The target is a DUF3168 domain-containing protein from Xenorhabdus: MTDGDLFTLLVPVLPGRVFPYLIPQTERKTAAPWCVFSTYSIYTDVLSGQSVKMTRVQIDAYAPGLDDADRICGDAFSAIKTLQPFEVERENSYENDTGLYRATVEFKIYS

The starting antibody Fv, numbered sequentially along each chain: VH: QVQLVQSGAEVKKPGASVKVSCKAFGYTSLYYFMHWVRQAPGQGLEWVGWIFLKFGAANYAQKFQGRVTMTRDTSISTAYMELSRLRSDDTAVYYCARSEFFDGIMAIWGQGTMVTVSS VL: DIQMTQSPSSVSASVGDRVTIACRASESRYIQANWYQQRPGKAPQLLIYATDSLESGVPSRFSGSGSGTDFTLTINSLQPEDFATYYCQQSFALPETFGGGTKLEIK

Folding the sequences together gives this model.
């Protein structure tokens, strides 16, 4: 599973507004709502002697309204369910710097 | 300055396929969408779909699903649109247009490719 | 699909006139309008993005406004080069959609 695979699954949730890691800086301002995703991978040995790759994924949805941020985050999680996520955590917050609500889902996948 | 240059006009019979190319010139990252928009003679603009150059992910308008395929060759900064099982009502100018991955705004357009489908 | 309904379909005006073109989205969730000019035989060119932001190099006589479902392109003091067809467009949801166009003709 790659960042490109995540992008492909997530882009239909908010076309043209899904970003790996950071919102790009540009002459044109990016308008809410948007999604950001990030990944972190760890390789762990198992009793069979094989390495197992575990990837931690975080998806953040930003919107002017809390209900909208939460719905978009839920849609994003639904879009990636084929990756068989586990240890799923959800959190909502308000980000003062942007003046937007943020809905976050974090989970792990094996690949 | 980015410029988009499209392949030349095509004349096709019904049932055939056409493949139109769009090459980007100038400094470009691959983190952009190439849109395809068509315009039948005397008609308005119709969005066909897009492809993301970096990853090759594509989305098509439902009307074209199953008949259109968008691909790219990242080594030459070129996007392709192939439309199969052509009908006379596919006669149109086909434009490519580029948007940055973060805004969906078609700021840069190719010159258009006329595709004529006639018996 | 989000429908973009553009009016009028055509307008006749004289050099120096002020013209407004309307565009209405079928739903209001986060929609912003982009506006394009197309001269005969040419590719469309971006004029206005995100409802009211002027694209670089576009004359200041062009302006955009709107909110919710209702969007407007205004051309102040028409010039001979402004006689063209104008399209509104939304890019928030797939499929991306254009208005039907407004042909601006010289009177």
């Amino acid at each position: 599973m790659t960042d490109g695979d995540l992008f492909t699954l997530l882009v239909p949730v908010l076309p043209g507004r899904v970003f790996p890691y950071l919102i790009p800086q540009t002459e044109r301002k990016t308008a809410a709502p948007w999604c950001v995703f990030s990944t972190y991978s760890i390789y762990t040995d198992v009793l069979s002697g094989q390495s197992v790759k575990m990837t931690r994924v975080q998806i953040d949805a930003y919107a002017p309204g809390l209900d909208d941020a939460d719905r978009i985050c839920g849609d994003a999680f639904s879009a990636i369910k084929t990756l068989q996520p586990f240890e799923v955590e959800r959190e909502n917050s308000y980000e003062n710097d942007t003046g937007l609500y943020r809905a976050t889902v974090e989970f792990k996948i094996y690949s | 300055q980015v410029q988009l240059v499209q392949s030349g006009a095509e004349v096709k019979k019904p049932g055939a396929s056409v493949k139109v190319s769009c090459k980007a010139f100038g400094y470009t990252s691959l983190y952009y969408f190439m849109h395809w928009v068509r315009q039948a003679p005397g008609q308005g603009l119709e969005w066909v779909g897009w492809i993301f150059l970096k990853f090759g992910a594509a989305n098509y308008a439902q009307k074209f699903q199953g008949r259109v395929t968008m691909t790219r060759d990242t080594s030459i900064s070129t996007a392709y649109m192939e439309l199969s099982r052509l009908r006379s009502d596919d006669t149109a100018v086909y434009y490519c247009a580029r948007s940055e991955f973060f805004d969906g705004i078609m700021a840069i357009w190719g010159q258009g490719t006329m595709v004529t489908v006639s018996s | 699909d989000i429908q973009m309904t553009q009016s009028p379909s055509s307008v006749s005006a004289s050099v120096g006139d002020r013209v407004t073109i309307a565009c209405r989205a079928s739903e209001s969730r986060y929609i912003q309008a982009n506006w394009y000019q197309q001269r005969p035989g040419k590719a469309p060119q971006l004029l206005i993005y995100a409802t009211d932001s002027l694209e670089s190099g576009v004359p200041s006589r062009f302006s955009g406004s709107g909110s919710g479902t209702d969007f407007t392109l205004t051309i102040n003091s028409l010039q001979p080069e402004d006689f063209a067809t104008y399209y509104c467009q939304q890019s928030f949801a797939l499929p991306e959609t254009f208005g039907g166009g407004t042909k601006l003709e010289i009177k």

Every structure and outcome here is a computer prediction, not a laboratory measurement.

Q: Is heavy F to M at position 55, with light F to D at position 92, harmful or helpful to the complex?

A: Very harmful, the prediction says. Heavy F55 rests on target G4 and F7, and light F92 on target R17 and P33. The mutant has no reliable pose, so lost aromatic packing is only a plausible cause.

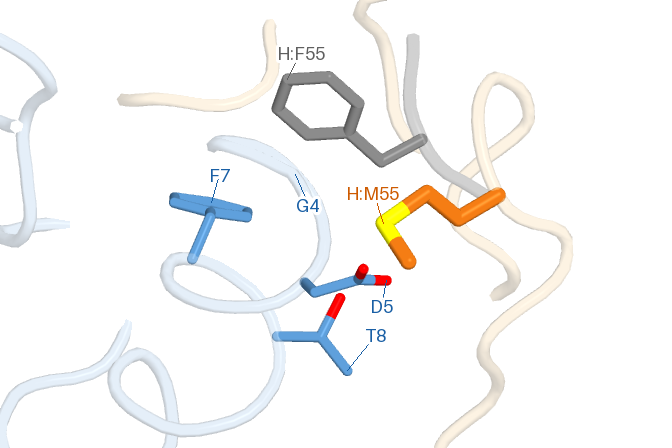
Heavy F to M at position 55, with the old side chain gray, the new one orange, and target G4, D5, F7 and T8 blue. The close-ups each come from a single predicted structure, whose polar contacts are dashed; the text counts only contacts that most of the models share.

Q: What does light Y to D at position 49 do to affinity?

A: It lowers predicted affinity. This framework tyrosine lies against target R28. Aspartate offers a complementary charge but may be too short to replace the ring, though the mutant cannot be placed well enough to tell.

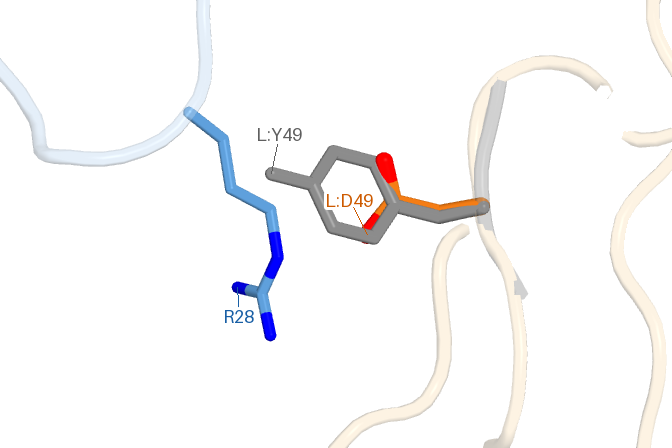
Light Y to D at position 49 near target R28, with the mutant laid onto the earlier pose.

Q: Do light Y to L at position 30 and F to W at position 92 improve binding?

A: No, a predicted regression. Light Y30 packs against target P33, P64 and D68 and hydrogen-bonds to D68. Leucine's side chain cannot make that bond, and tryptophan may crowd target R17 and P33, but the new pose is uncertain.

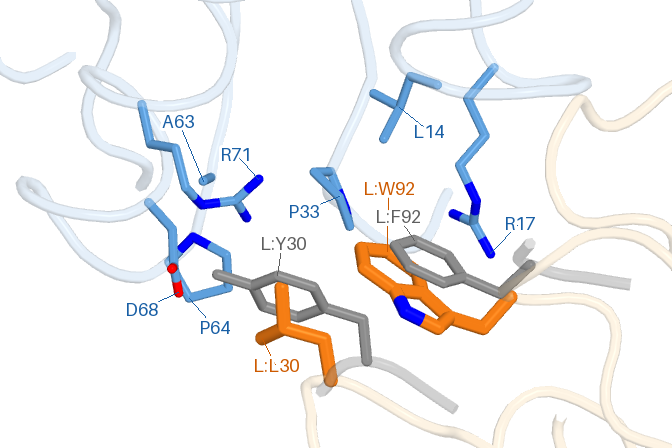
Light Y to L at position 30 and F to W at position 92, near target R17, P33, P64 and D68.

Q: Do light A to L at position 93 and L to T at position 94 cost us any binding?

A: No, predicted binding rises sharply, and this mutant becomes the current lead. Light A93 has no steady contact, whereas leucine reaches the nonpolar target residues L14 and P15. Light T94 keeps the old packing on target P15 and adds a backbone-to-backbone hydrogen bond with it. Elsewhere, heavy W50 gains target F7 and V11, and heavy F55 gains target P20, suggesting that the whole Fv sits better. Either mutation, or both, could be responsible.

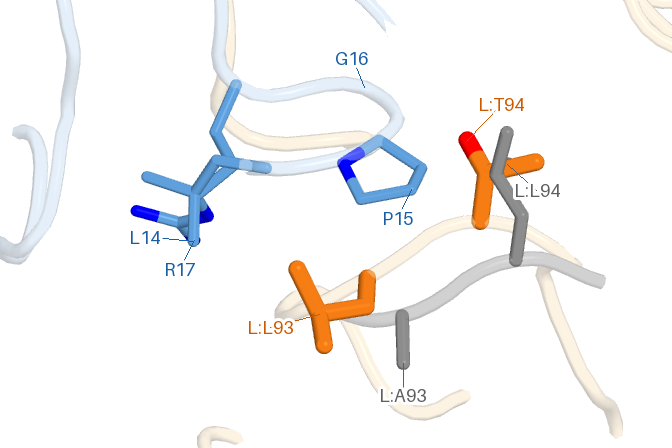
Light A to L at position 93 and L to T at position 94, near target L14 and P15, with the old binder laid onto the new pose.

Q: Before they go on an order sheet, do heavy Y to E at position 31 and light F to Y at position 92 hurt binding?

A: Yes, modelled binding suffers badly. In the current lead, heavy Y31 covers target P20 and L22, a nonpolar patch unlikely to welcome glutamate. Light F92 sits against target R17 and P33, but without a trustworthy pose, the added hydroxyl's effect is unclear.

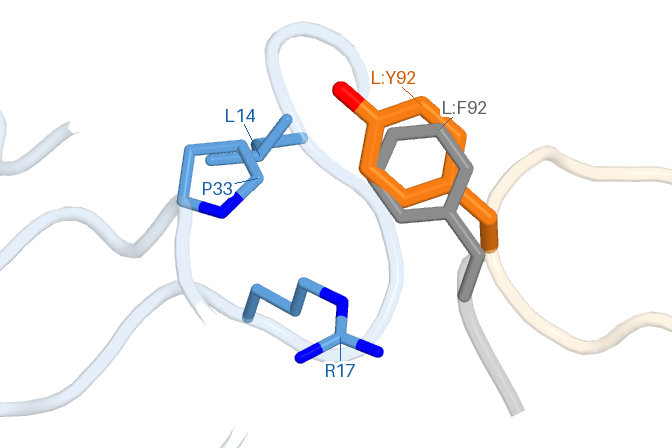
Light F to Y at position 92, near target L14, R17 and P33.

Q: What follows from heavy F to V at position 102 with light F to I at position 92?

A: Decline, predicted to be steep. Heavy V102 keeps target R17 and F19, trades T30 and W34 for I23, and adds a backbone hydrogen bond to R17. Light I92 only grazes the target, losing phenylalanine's packing on R17 and P33 and its backbone bond to R17. That looks the costlier change, though the two arrive together.

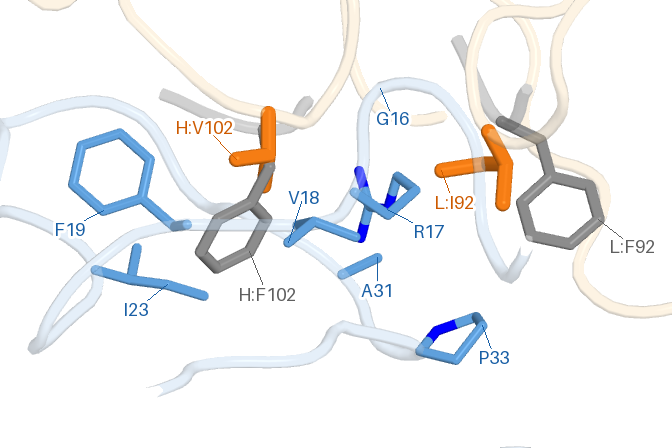
Heavy F to V at position 102 and light F to I at position 92, near target R17, F19, I23 and P33.

Q: Are light Y to F at position 49 and L to F at position 93 harmful or helpful?

A: Very harmful to the modelled complex. Light F49 still meets target R28, but light F93 loses leucine's hold on target L14 and P15. A rigid ring may fit this patch less well than a branched chain. Light S91 also loses its backbone bond to target R17.

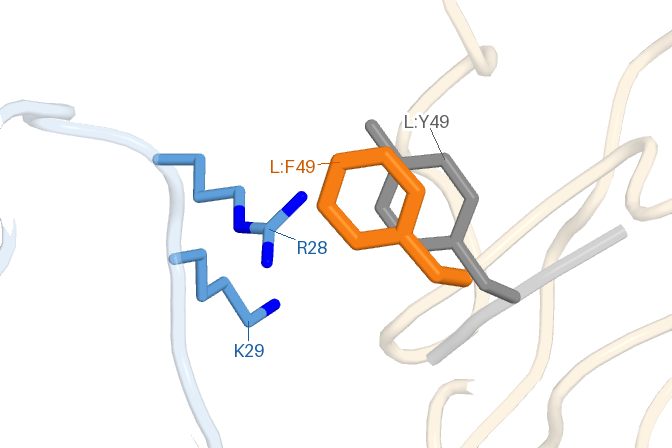
Light Y to F at position 49, near target R28 and K29.

Q: What do heavy F to Y at position 55 and light A to L at position 33 do to affinity?

A: They greatly lower computed affinity. Heavy Y55 keeps target D3, G4 and F7 but drops P20, while neither residue at light position 33 makes steady target contact. Heavy F33 and F52 lose target F19, and heavy W50 loses target F7, so the extra bulk may unsettle this aromatic cluster.

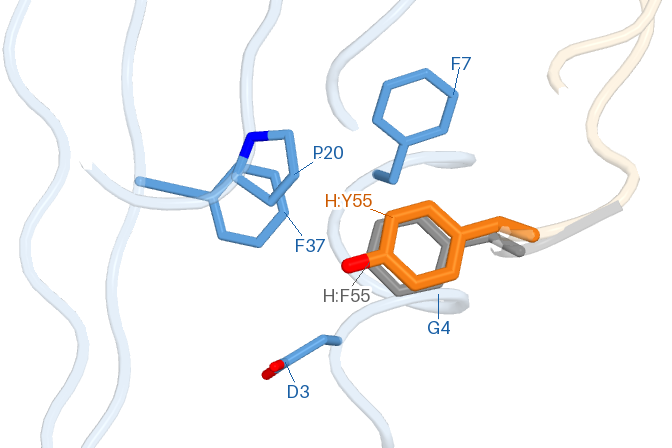
Heavy F to Y at position 55, near target D3, G4, F7 and P20.

Q: Is heavy F to Y at position 55 with light R to I at position 29 an improvement?

A: No, a large predicted regression. Isoleucine cannot keep light R29's salt bridge to target D68, and tyrosine again alters the ring facing target F7 and P20. No dependable pose emerges to show which matters more.

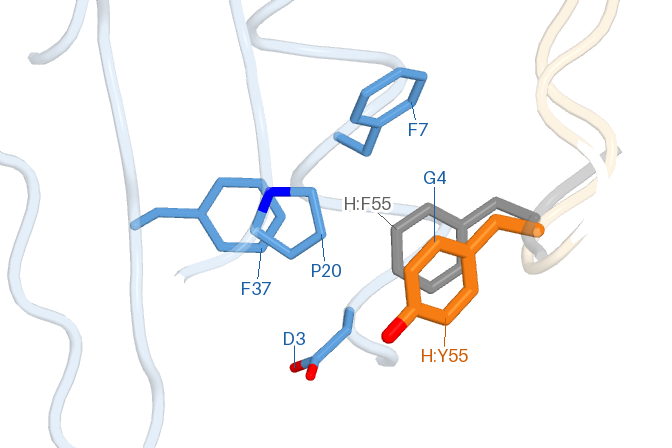
Heavy F to Y at position 55 near target F7 and P20, with the mutant laid onto the earlier pose.

Q: Does heavy F to G at position 102 cost us anything?

A: No, it gains predicted binding and becomes the current lead. The ring's packing on target R17, F19, T30 and W34 gives way to a backbone-to-backbone hydrogen bond with target G16. Neighbouring heavy F101 picks up target I23 and W34. Despite its contacts, the bulky ring apparently keeps this loop from settling.

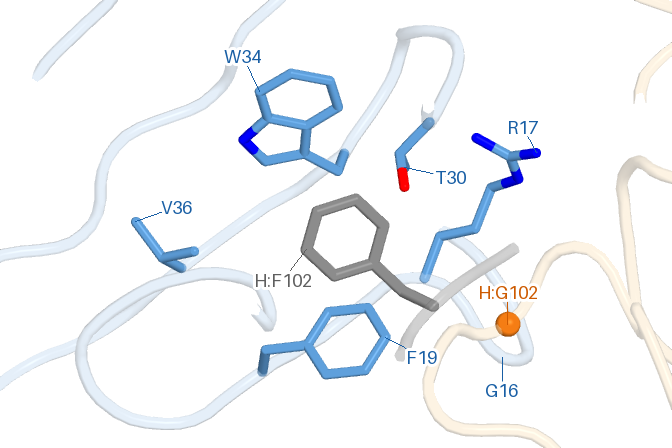
Heavy F to G at position 102, near target G16, R17, F19 and W34.

Q: Before ordering, do light F to A at position 92 and T to Q at position 94 hurt binding?

A: Yes, predicted binding suffers greatly. Light A92 keeps the backbone bond to target R17 but none of the ring's packing. Light Q94 still touches target P15 but loses the hydrogen bond. Between them, light L93 lets go of target L14 and P15, suggesting that these neighbours work as a unit.

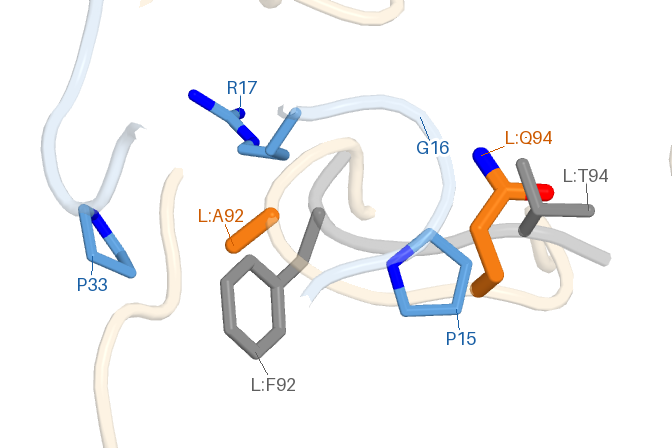
Light F to A at position 92 and T to Q at position 94, near target P15, R17 and P33.

Q: Which word sums up heavy G to Y at position 102 with light S to E at position 91?

A: Decline, and a large one in the prediction. Heavy Y102 packs against target F19, I23, P24 and T26, with a backbone bond to T30 replacing glycine's to G16. Light E91 exchanges serine's backbone bond to target R17 for a salt bridge. However, heavy F101 loses target T30 and W34, and light F92 loses its bond to target R17. The new contacts seem not to repay what they displace.

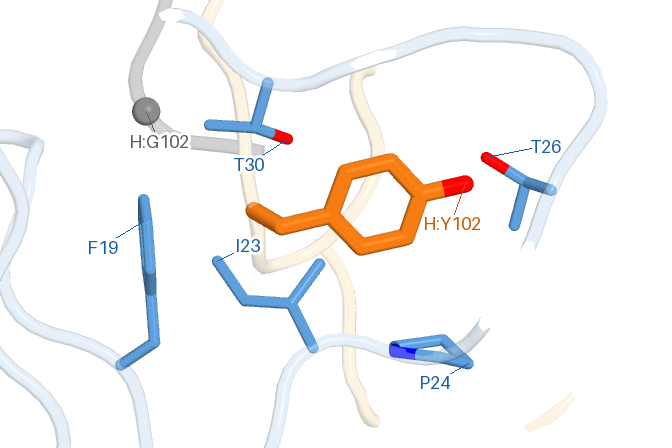
Heavy G to Y at position 102 near target F19, I23 and T30, with the old binder laid onto the new pose.

Q: Are heavy F to G at position 101 and G to V at position 102 harmful or helpful?

A: Helpful, by the prediction, and this becomes the current lead. Heavy G101 only brushes the target, giving up packing on F19, I23, T30 and W34. Heavy V102 trades the bond to target G16 for packing on R17, F19 and I23, and heavy I105 reaches target R28. A flexible glycine may let the compact valine tuck in.

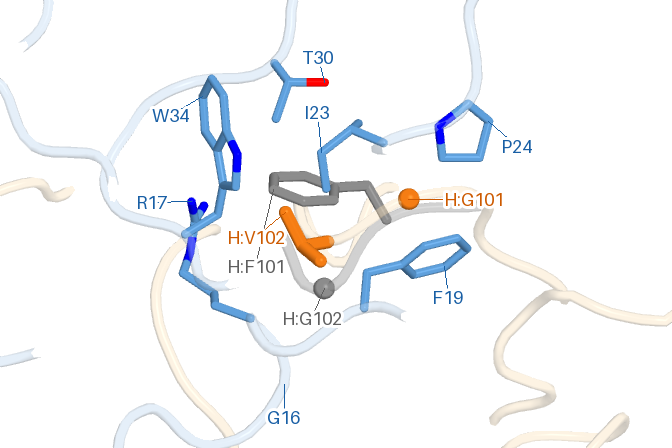
Heavy F to G at position 101 and G to V at position 102, near target R17, F19 and I23.

Q: What does light R to Y at position 29 do to affinity?

A: It leaves predicted affinity about the same, and the current lead stays. The salt bridge to target D68 gives way to packing on D68 and hydrogen bonds to target D68 and R71, apparently an even exchange. Heavy V102 gains target W34 as heavy I105 loses target R28.

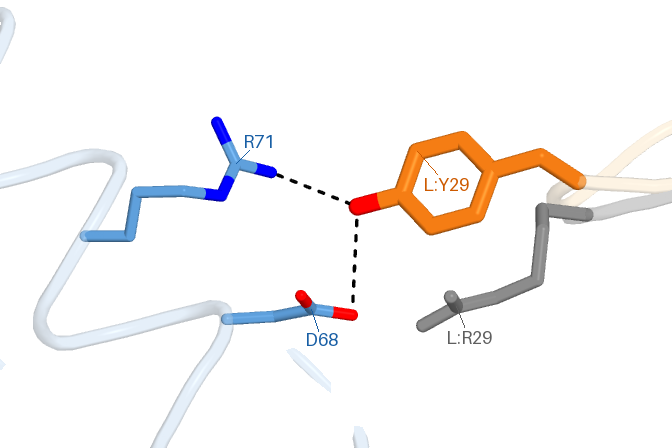
Light R to Y at position 29, near target D68 and R71.

Q: Do heavy F to M at position 55 and light Y to F at position 49 improve binding?

A: No, computed binding falls a long way. Light F49 retains target R28, while heavy M55 keeps target D3 and F7 but loses G4 and P20. Heavy F33 and W50 also slip off target F7, and new contacts from heavy Y31 evidently do not compensate. Methionine may lack the flat face this site needs.

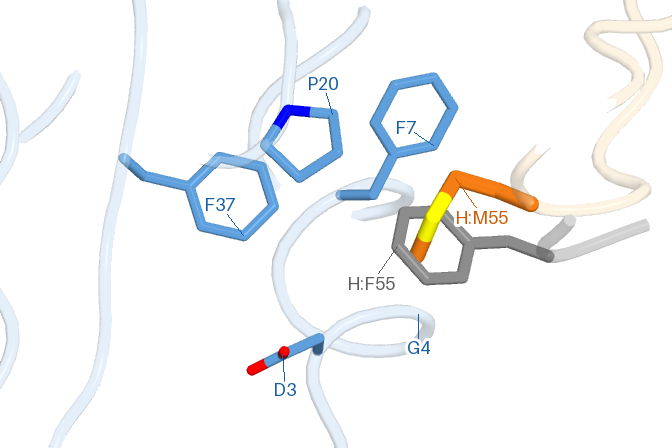
Heavy F to M at position 55, near target D3, G4, F7 and P20.

Q: Do light L to S at position 93 and T to L at position 94 cost us anything?

A: Yes, predicted binding drops. Small, polar light S93 gives up leucine's contacts with target L14, P15 and R17. Light L94 touches target P15 without threonine's backbone bond. Light S91 and F92 both lose their bonds to target R17, hinting that the loop shifts.

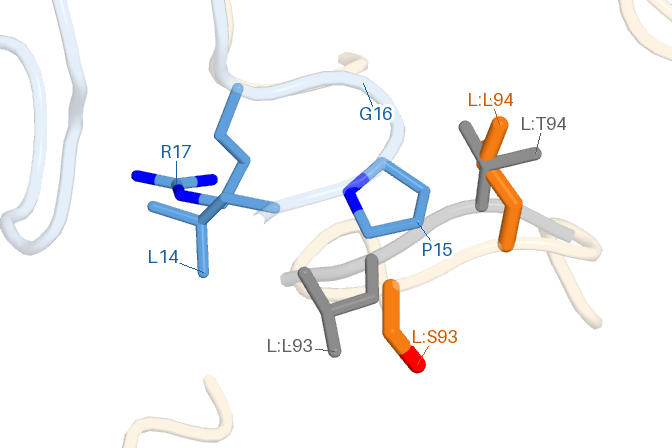
Light L to S at position 93 and T to L at position 94, near target L14, P15 and R17.

The best design overall carries light A to L at position 93 and L to T at position 94, plus heavy F to G at position 101 and F to V at position 102. It has a confidently modelled interface and is predicted to bind far better than the start.

Its sequence: VH: QVQLVQSGAEVKKPGASVKVSCKAFGYTSLYYFMHWVRQAPGQGLEWVGWIFLKFGAANYAQKFQGRVTMTRDTSISTAYMELSRLRSDDTAVYYCARSEGVDGIMAIWGQGTMVTVSS VL: DIQMTQSPSSVSASVGDRVTIACRASESRYIQANWYQQRPGKAPQLLIYATDSLESGVPSRFSGSGSGTDFTLTINSLQPEDFATYYCQQSFLTPETFGGGTKLEIK

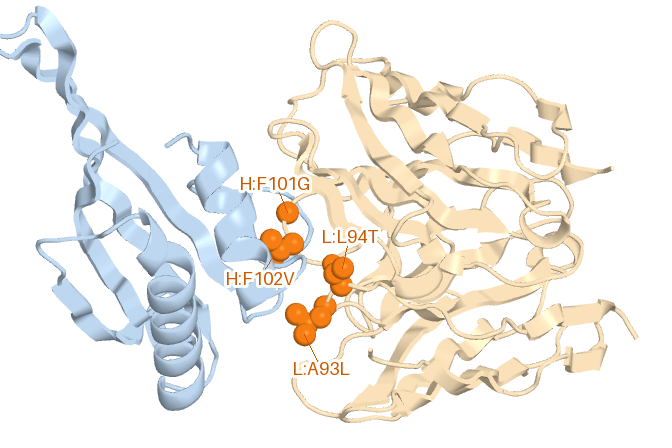
The final complex, with the target pale blue, the binder pale orange, and side chains that differ from the start as orange spheres.

The predictions favor a light CDR3 loop that hugs target L14 through R17, with backbone hydrogen bonds from S91, F92 and T94, a phenylalanine ring at 92 and a branched, nonpolar leucine at 93. On the heavy chain, they favor aromatic Y31, F33, W50, F52 and F55 around target F7, F19 and P20. Every mutant replacing light F92 or heavy F55 fares worse, though always alongside another mutation.

In heavy CDR3, they favor small residues, with glycine at 101 and valine at 102 next to D103, which forms a salt bridge with target R17. Elsewhere, light Y49 and E55 hold target R28, and light Y30 holds target D68, joined by either arginine or tyrosine at light position 29. The predictions argue against a large ring at heavy position 102, aspartate at light position 49, and changes that cost the light loop its backbone bonds to target P15 and R17.